Client: The target is antibiotic biosynthesis monooxygenase from the FCB group: MFVFISHLTVPPADHADLERHFRERSGLVDDFPGFLYLQLLRPQAGGATHTFLTAWESREAFRRYMRSREHAVSHAREPGEIMGRTEVRHEAYEVLMDSRRPAAWMP

The starting nanobody is: EVQLVESGGGLVQPGGSLTLSCAASGFTFSDLNMAWYRQAPGKKRELVAYISSEGYPAYMKSVKGRFTISRDNAKNSVYLQMNSLRAEDTAVYYCAAWDYDTYERYWGQGTLVTVSS

Predicted structure:
Amino acid sequence: MFVFISHLTVPPADHADLERHFRERSGLVDDFPGFLYLQLLRPQAGGATHTFLTAWESREAFRRYMRSREHAVSHAREPGEIMGRTEVRHEAYEVLMDSRRPAAWMP
Amino acid sequence: EVQLVESGGGLVQPGGSLTLSCAASGFTFSDLNMAWYRQAPGKKRELVAYISSEGYPAYMKSVKGRFTISRDNAKNSVYLQMNSLRAEDTAVYYCAAWDYDTYERYWGQGTLVTVSS
């Protein structure tokens, strides 16, 4: 199981626009083979950075999506002005345990 | 060190054509998703065209049917064929690369396209 995280930083005044942008997403990834789920996380305690998390069956499933027509179409969808003002930083993780999965430890 | 170098910008009349090139070095080019962005004076940078590592293209609505993005993996290059050019296409055009193995995005220096009589 592979997790890809995007850290999205905008001024606090733009948080509602950022959240609306993701609420109106195309949804093309939802049925892509090997996609598991996504979450958009709002910062708490006065934080400035949202977290957009995607979970995949494997790193290879993520890589197949990044190469796909579905990704190309989603990427070329006109982003709202908000994405042009968003500072983005990415992180990638192998998942060692997920309590919602049948296996307690994932090799 | 990684580099993206654009070329092919210049002055062209409305209705004319121009081909932009972007040469990539310091990458495994076959793993890159490539794009062209543009920035007009006083405007924000906007996506023009995108091409995945496997060659799937996508275009912004205003250029679809007029512009064609392509890639040549043997030359580590991406191209933008611009036809039926309009004054509103005047901008600095930037090559961009997304390396999904390192999760980094890279930019070229830009090339100016001017569409004027």
């Amino acid at each position: 199981m592979f997790v890809f995280i995007s850290h999205l930083t905008v001024p606090p005044a733009d948080h509602a626009d950022l959240e609306r942008h993701f609420r109106e997403r195309s949804g093309l990834v939802d049925d892509f083979p090997g996609f598991l789920y996504l979450q958009l996380l709002r910062p708490q305690a006065g934080g400035a950075t949202h977290t957009f998390l995607t979970a995949w069956e494997s790193r290879e499933a993520f890589r197949r999506y990044m190469r796909s027509r579905e990704h190309a179409v989603s990427h070329a969808r006109e982003p709202g002005e908000i994405m042009g003002r968003t500072e983005v930083r990415h992180e990638a993780y192998e998942v060692l345990m997920d309590s919602r999965r049948p296996a307690a430890w994932m090799p | 060190e990684v580099q993206l170098v654009e070329s092919g910008g210049g002055l062209v009349q409305p209705g004319g054509s121009l081909t932009l090139s972007c040469a990539a070095s310091g990458f495994t080019f076959s793993d890159l998703n490539m794009a062209w962005y543009r920035q007009a004076p006083g405007k924000k940078r906007e996506l023009v065209a995108y091409i995945s590592s496997e060659g799937y293209p996508a275009y912004m609505k205003s250029v679809k049917g007029r512009f064609t993005i392509s890639r040549d993996n043997a030359k580590n290059s991406v191209y933008l064929q611009m036809n039926s050019l309009r004054a509103e296409d005047t901008a600095v055009y930037y090559c961009a690369a997304w390396d999904y193995d390192t999760y980094e995005r890279y930019w070229g220096q830009g090339t100016l396209v001017t569409v004027s009589s």

Consultant: All structures and binding changes here are computed predictions, not observations.

Client: Consider phenylalanine in place of the binder's Trp98, numbering each chain sequentially. Does it raise, lower, or preserve binding?

Consultant: It raises predicted binding greatly. The starting design has no reliable placement, whereas Phe98 in CDR3 settles against the target's Phe4, Met66 and His90. The smaller ring probably fits this largely nonpolar patch better. This design becomes the parent.

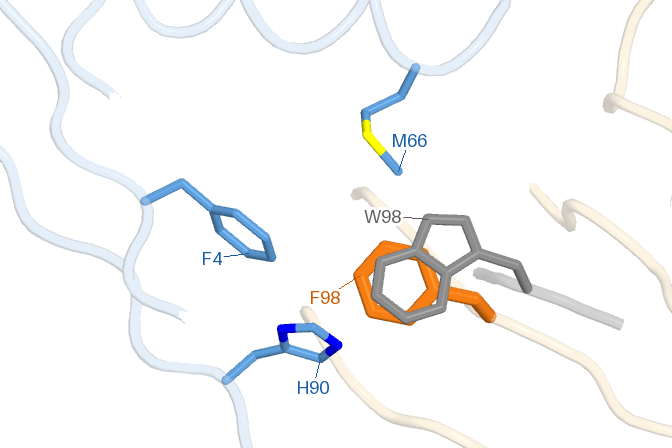
Phenylalanine in place of Trp98, with the old side chain gray, the new one orange, and target Phe4, Met66 and His90 blue. These views use one predicted model apiece and draw its polar contacts as dashes; the description keeps to bonds found in a majority of the models.

Client: Could serine in place of Tyr50 weaken the interaction?

Consultant: Yes, it is predicted to. Tyr50 in CDR2 hydrogen-bonds to target His71 and lies against His71, Ala72 and His75. Serine seems too short to keep any lasting contact. The parent stays.

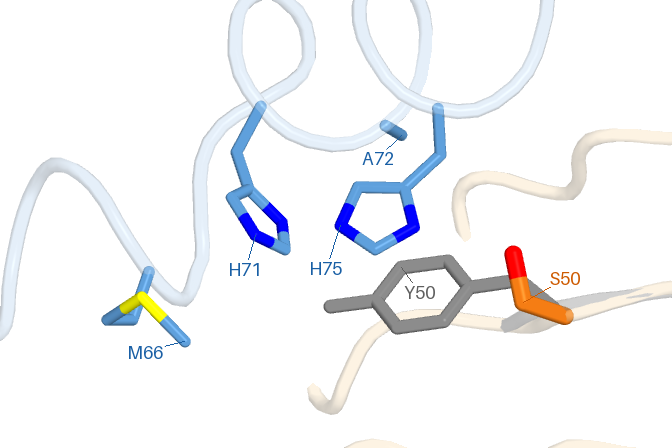
Serine in place of Tyr50, with target His71, Ala72 and His75.

Client: Is the design with tyrosine in place of Ser53 and tryptophan in place of Tyr100 a weaker or stronger partner?

Consultant: Much weaker, the predictions suggest. In the parent, Ser53 grazes target Arg67, while Tyr100 in CDR3 rests on target Arg63, Met66 and Arg67, hydrogen-bonding to the last. With both enlarged, no dependable pose emerges. Crowding is plausible, but either replacement could be responsible.

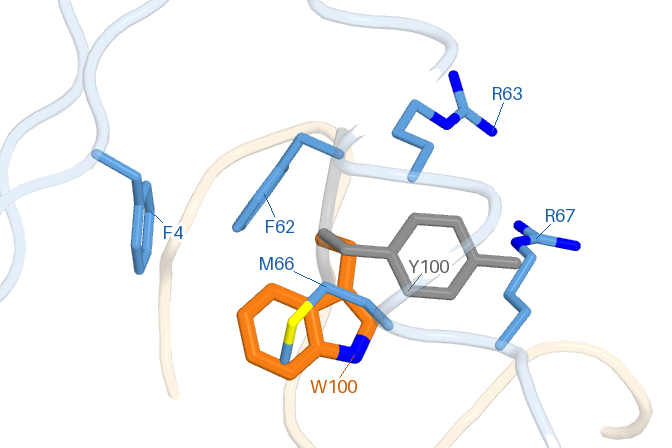
Tryptophan in place of Tyr100, with target Arg63, Met66 and Arg67.

Client: Do threonine in place of Ser52 and glycine in place of Glu54 help or hurt?

Consultant: They help predicted binding. In CDR2, Thr52 keeps serine's hydrogen bond to the target's Arg67 backbone and adds packing on Arg67 and Ala72, plausibly through its extra methyl. Gly54 gives up glutamate's salt bridge and packing with Arg67. The credit cannot be divided, and both enter the parent.

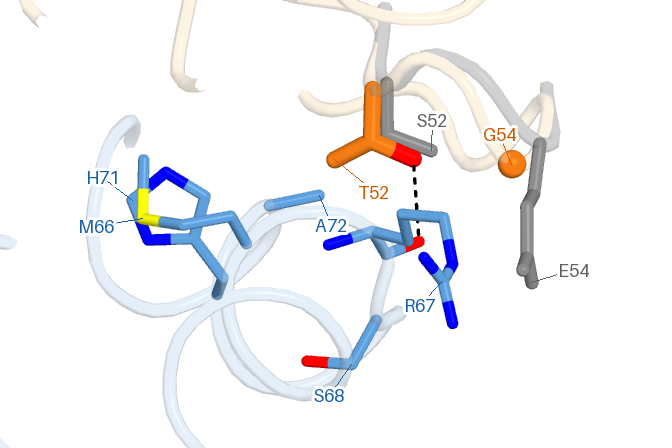
Threonine and glycine in place of Ser52 and Glu54, with target Arg67 and Ala72.

Client: Is the design with leucine in place of Ala58 a stronger binder than the parent?

Consultant: No, it is modelled as far weaker. Ala58 in CDR2 touches target Ala72, and leucine also reaches Val73 and Ala76. However, binder Arg105 loses its packing on target Val88 and His90, so the bulk may push the nanobody out of position.

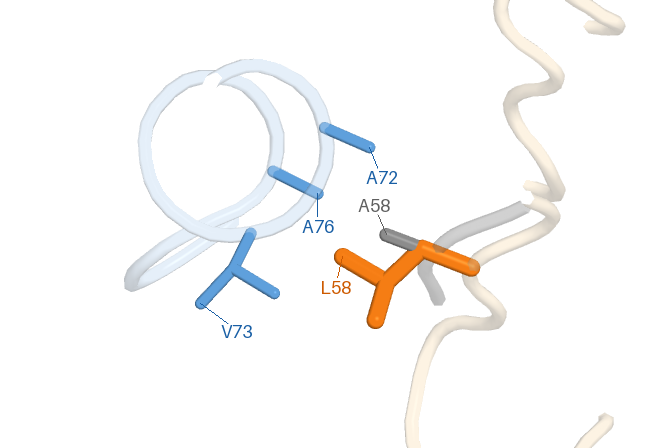
Leucine in place of Ala58, with target Ala72, Val73 and Ala76.

Client: Give a verdict on phenylalanine in place of Arg105: tighter, looser, or the same binding?

Consultant: Looser, as computed. Arg105 in CDR3 lies along the target's strand residues Val88 and His90 and hydrogen-bonds to His90. Phenylalanine makes no steady contact, perhaps because it lacks arginine's flexible reach and polar tip.

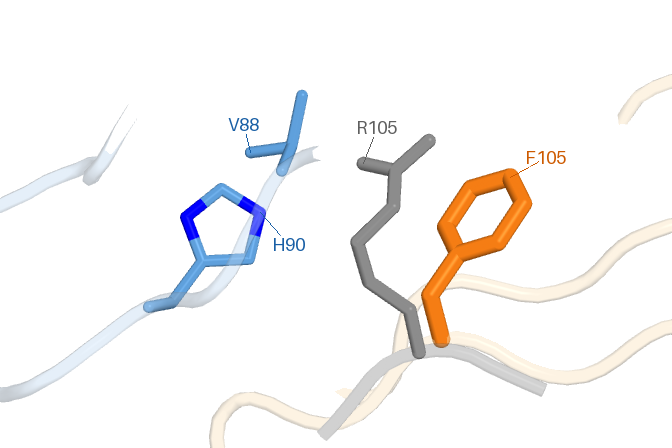
Phenylalanine in place of Arg105, with target Val88 and His90.

Client: Consider arginine in place of Tyr50. Does binding rise, fall, or hold?

Consultant: It falls sharply in the prediction. Arginine keeps target His75 but loses His71 and Ala72, and binder Arg105 again loses its packing. A flexible, charged chain seems a poor substitute for a ring against this helix.

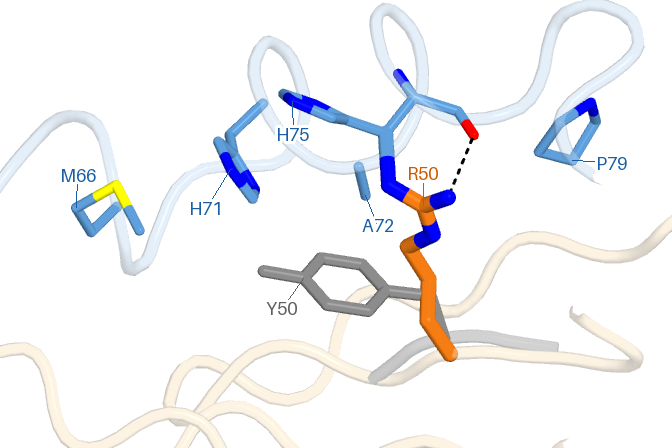
Arginine in place of Tyr50, with target His71, Ala72 and His75.

Client: Could leucine in place of Tyr50, with asparagine in place of Phe98, weaken the interaction?

Consultant: Yes, weaker binding is expected. Leu50 still meets target Ala72 and His75, but not His71. Polar Asn98 only brushes target His90, abandoning Phe4 and Met66, while binder Tyr100 shifts from target Arg63 and Arg67 toward Phe4 and Phe62. Either lost ring could matter.

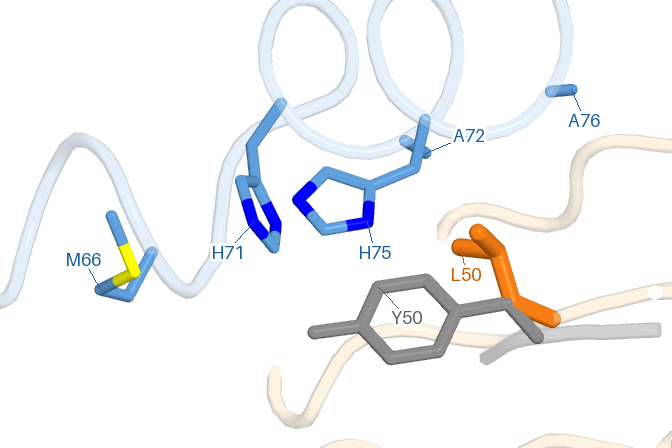
Leucine in place of Tyr50, with target His71, Ala72 and His75.

Client: With glycine in place of Asp31 and phenylalanine in place of Tyr50, is the nanobody a weaker or stronger partner?

Consultant: Weaker, it appears from the model. Phe50 preserves the ring's packing but lacks the hydroxyl that bonds to target His71. Gly31 in CDR1 drops a salt bridge with target Arg63. New framework contacts with target Glu78 and Gly84 apparently do not compensate, and the replacements' separate costs are unknown.

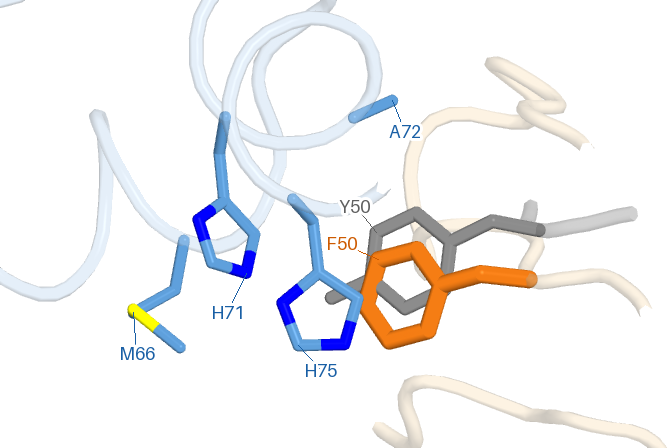
Phenylalanine in place of Tyr50, with target His71, Ala72 and His75.

Client: Does aspartate in place of Thr52 help or hurt?

Consultant: It hurts predicted binding badly. Aspartate loses the bond to the target's Arg67 backbone and merely skims His71 and Ala72. Binder Asn33 and Tyr50 also lose their hydrogen bonds to target Met66 and His71. A likely reason is that a carboxylate cannot donate a hydrogen bond as a hydroxyl does.

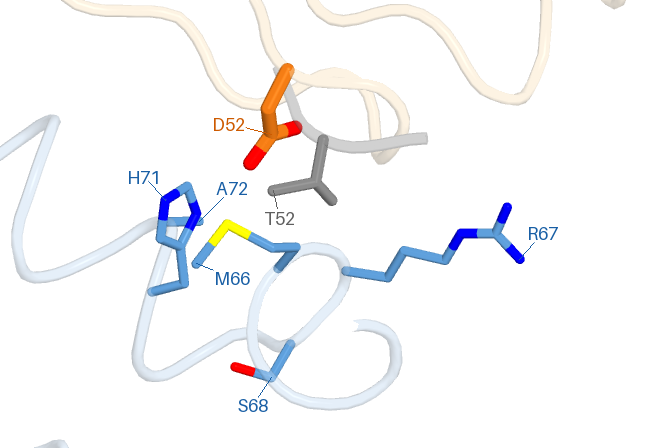
Aspartate in place of Thr52, with target Met66, Arg67, His71 and Ala72.

Client: Do glutamine in place of Tyr50 and valine in place of Tyr59 make a stronger binder than the parent?

Consultant: No, a weaker one by prediction. Gln50 only grazes target His71, Ala72 and His75, without tyrosine's hydrogen bond. Binder position 59 hardly meets target Ala76 with either side chain. That suggests position 50, although the replacement at 59 is never seen alone.

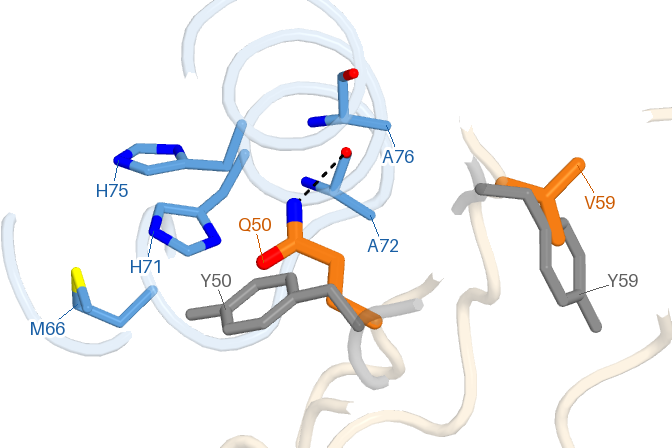
Glutamine and valine in place of Tyr50 and Tyr59, with target His71, Ala72, His75 and Ala76.

Client: Your verdict on valine in place of Ala58 with threonine in place of Tyr103: tighter, looser, or the same?

Consultant: Looser, as modelled. Tyr103 in CDR3 spans target Phe2, Phe4, Phe62 and Ala92 and hydrogen-bonds to Arg59. Threonine leaves that aromatic cluster for target His90 and Glu91. Val58 adds contact with target Ala76, but also bulk where leucine fares poorly, so both may contribute.

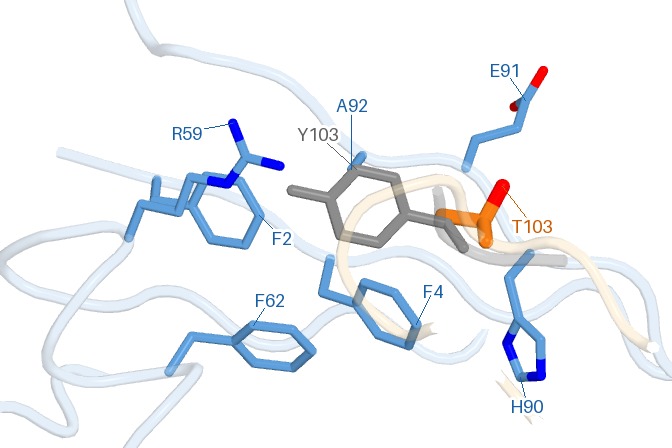
Threonine in place of Tyr103, with target Phe2, Phe4, Phe62, His90 and Glu91.

Client: Consider threonine in place of Tyr56. Does it raise, lower, or preserve binding?

Consultant: It lowers computed binding greatly. Tyr56 in CDR2 covers target Ser68 and Arg69, whereas threonine reaches only Arg69. The broad ring may matter, but so small a change in contacts does not explain so large a drop.

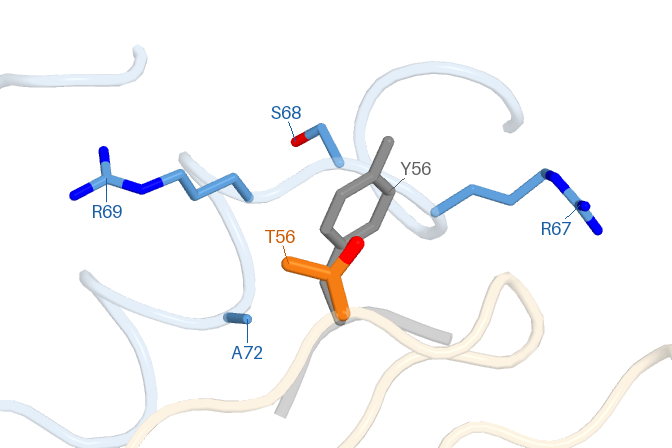
Threonine in place of Tyr56, with target Ser68 and Arg69.

Client: Could threonine in place of Asp31 weaken the interaction?

Consultant: Unlikely; it is predicted to strengthen it. The salt bridge with target Arg63 fades to a light touch, and binder Phe98 leaves target Met66. Meanwhile, binder Met60 gains target Ala76 and binder Tyr100 gains target Phe62. The benefit may come from this resettling, though the contacts do not establish it. Thr31 joins the parent.

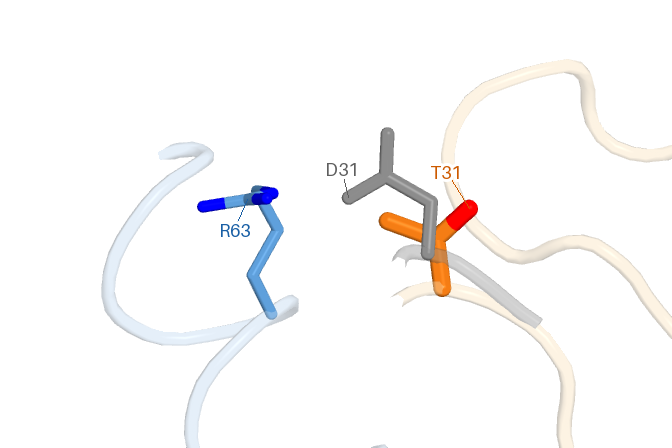
Threonine in place of Asp31, with target Arg63.

Client: Is the design with serine in place of Thr52 and phenylalanine in place of Tyr103 a weaker or stronger partner?

Consultant: Weaker, going by the prediction. Ser52 retains the bond to the target's Arg67 backbone but loses Ala72. Phe103 stays in the aromatic cluster but cannot hydrogen-bond to target Arg59. The missing methyl, the missing hydroxyl or both could account for it.

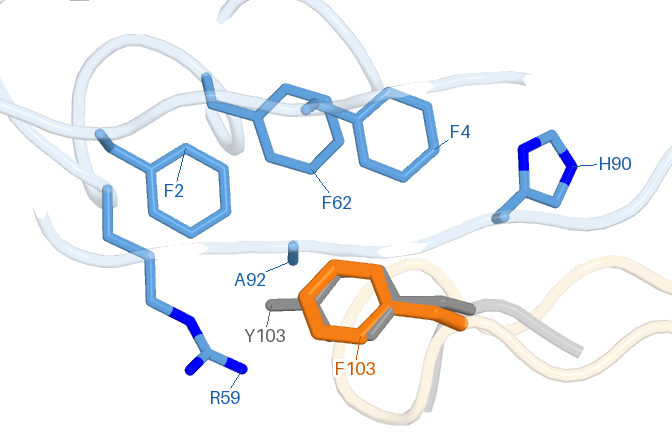
Phenylalanine in place of Tyr103, with target Phe2, Phe4, Arg59 and Phe62.

Client: Now that the parent carries Thr31, does aspartate in place of Thr52 help or hurt?

Consultant: It again hurts modelled binding severely. Asp52 touches target Ala72 but loses Arg67, and neighbouring binder Ser53 loses its own hydrogen bond to that arginine. The position seems to need a hydroxyl in either parent.

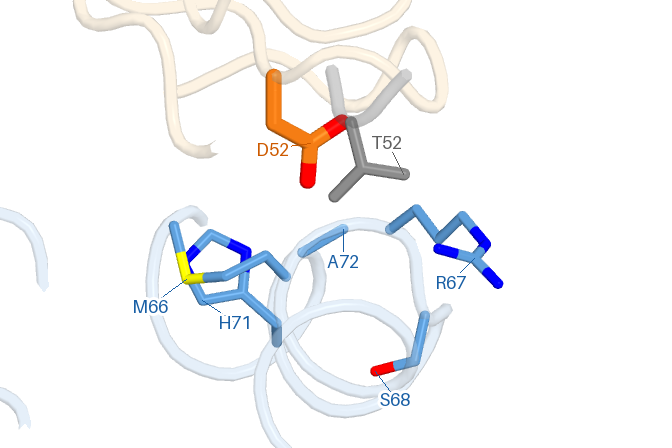
Aspartate in place of Thr52, with target Arg67 and Ala72.

Client: Does phenylalanine in place of Asp101 give a stronger binder than the parent?

Consultant: No, it is predicted to be about equivalent. Asp101 in CDR3 forms salt bridges with target Arg59 and Arg63, while phenylalanine simply leans on Arg63. Binder Ser53 and Tyr103 lose hydrogen bonds, but binder Phe98 regains target Met66, so packing may offset the polar losses. The parent keeps aspartate.

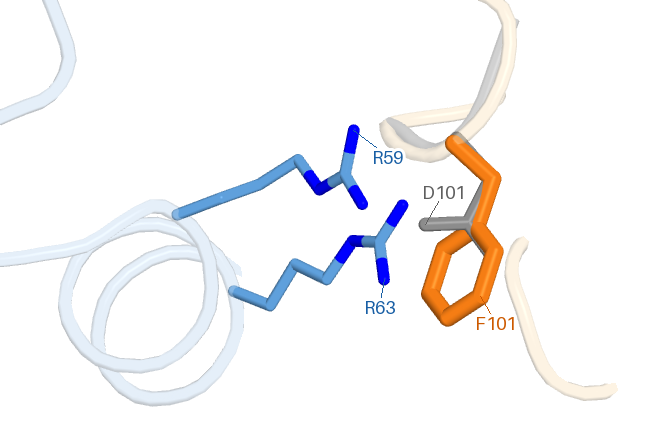
Phenylalanine in place of Asp101, with target Arg59 and Arg63.

Client: Give a verdict on tryptophan in place of Thr52: tighter, looser, or the same?

Consultant: Far looser, as computed. Threonine nestles against target Arg67 and Ala72, whereas with tryptophan the nanobody has no trustworthy placement. The large ring probably cannot fit there.

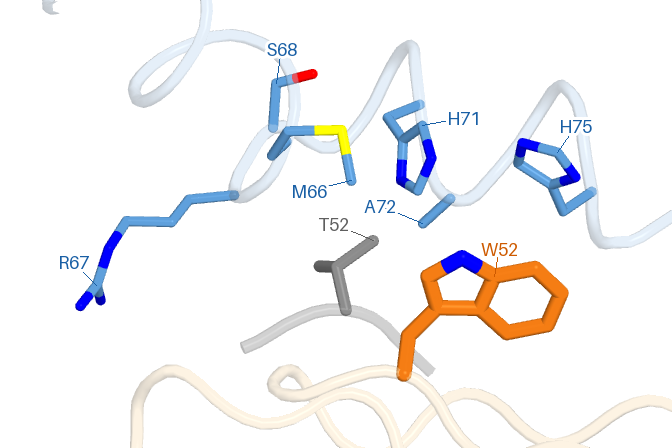
Tryptophan in place of Thr52, with target Arg67, His71 and Ala72.

Client: Which design ranks highest overall?

Consultant: The one carrying Thr31, Thr52, Gly54 and Phe98. It has a confidently modelled interface and is predicted to bind far better than the start: EVQLVESGGGLVQPGGSLTLSCAASGFTFSTLNMAWYRQAPGKKRELVAYITSGGYPAYMKSVKGRFTISRDNAKNSVYLQMNSLRAEDTAVYYCAAFDYDTYERYWGQGTLVTVSS

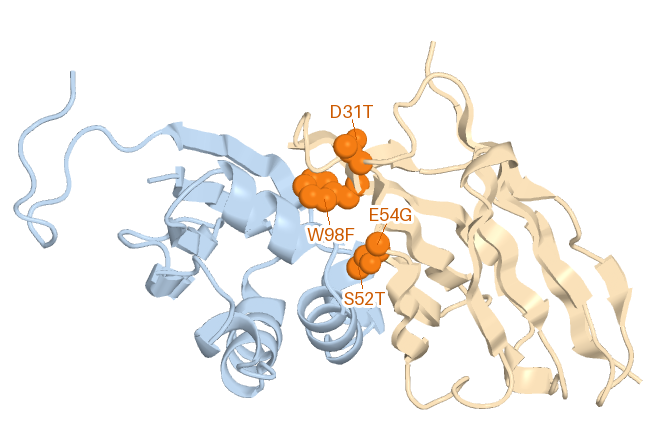
The whole final complex, with the target pale blue, the binder pale orange, and side chains that differ from the start as orange spheres.

Client: What does this target want from a binder?

Consultant: The predictions favor well-sized aromatic rings in CDR3. Phe98, preferred over tryptophan, meets target Phe4 and His90. Tyr103 covers the target's phenylalanine cluster and bonds to its Arg59, while Tyr100 lies along the target helix from Phe62 to Arg67. Arg105 suits target Val88 and His90 better than phenylalanine does.

In CDR2, they favor Tyr50 for packing and hydrogen bonding at target His71, Tyr56 over target Ser68 and Arg69, a small hydroxyl-bearing residue at 52 for the target's Arg67 backbone, and compact alanine at 58. Framework residues such as Leu47 and Met60 extend the interface, though no replacement probes them.

They disfavor bulk at 52 or 58, aspartate at 52, and removing the ring at 50 or 56. Salt bridges from binder positions 31, 54 and 101 appear dispensable, depending on what replaces them. Despite the target's many arginines, close fit and well-placed hydrogen bonds seem to count for more than opposite charge.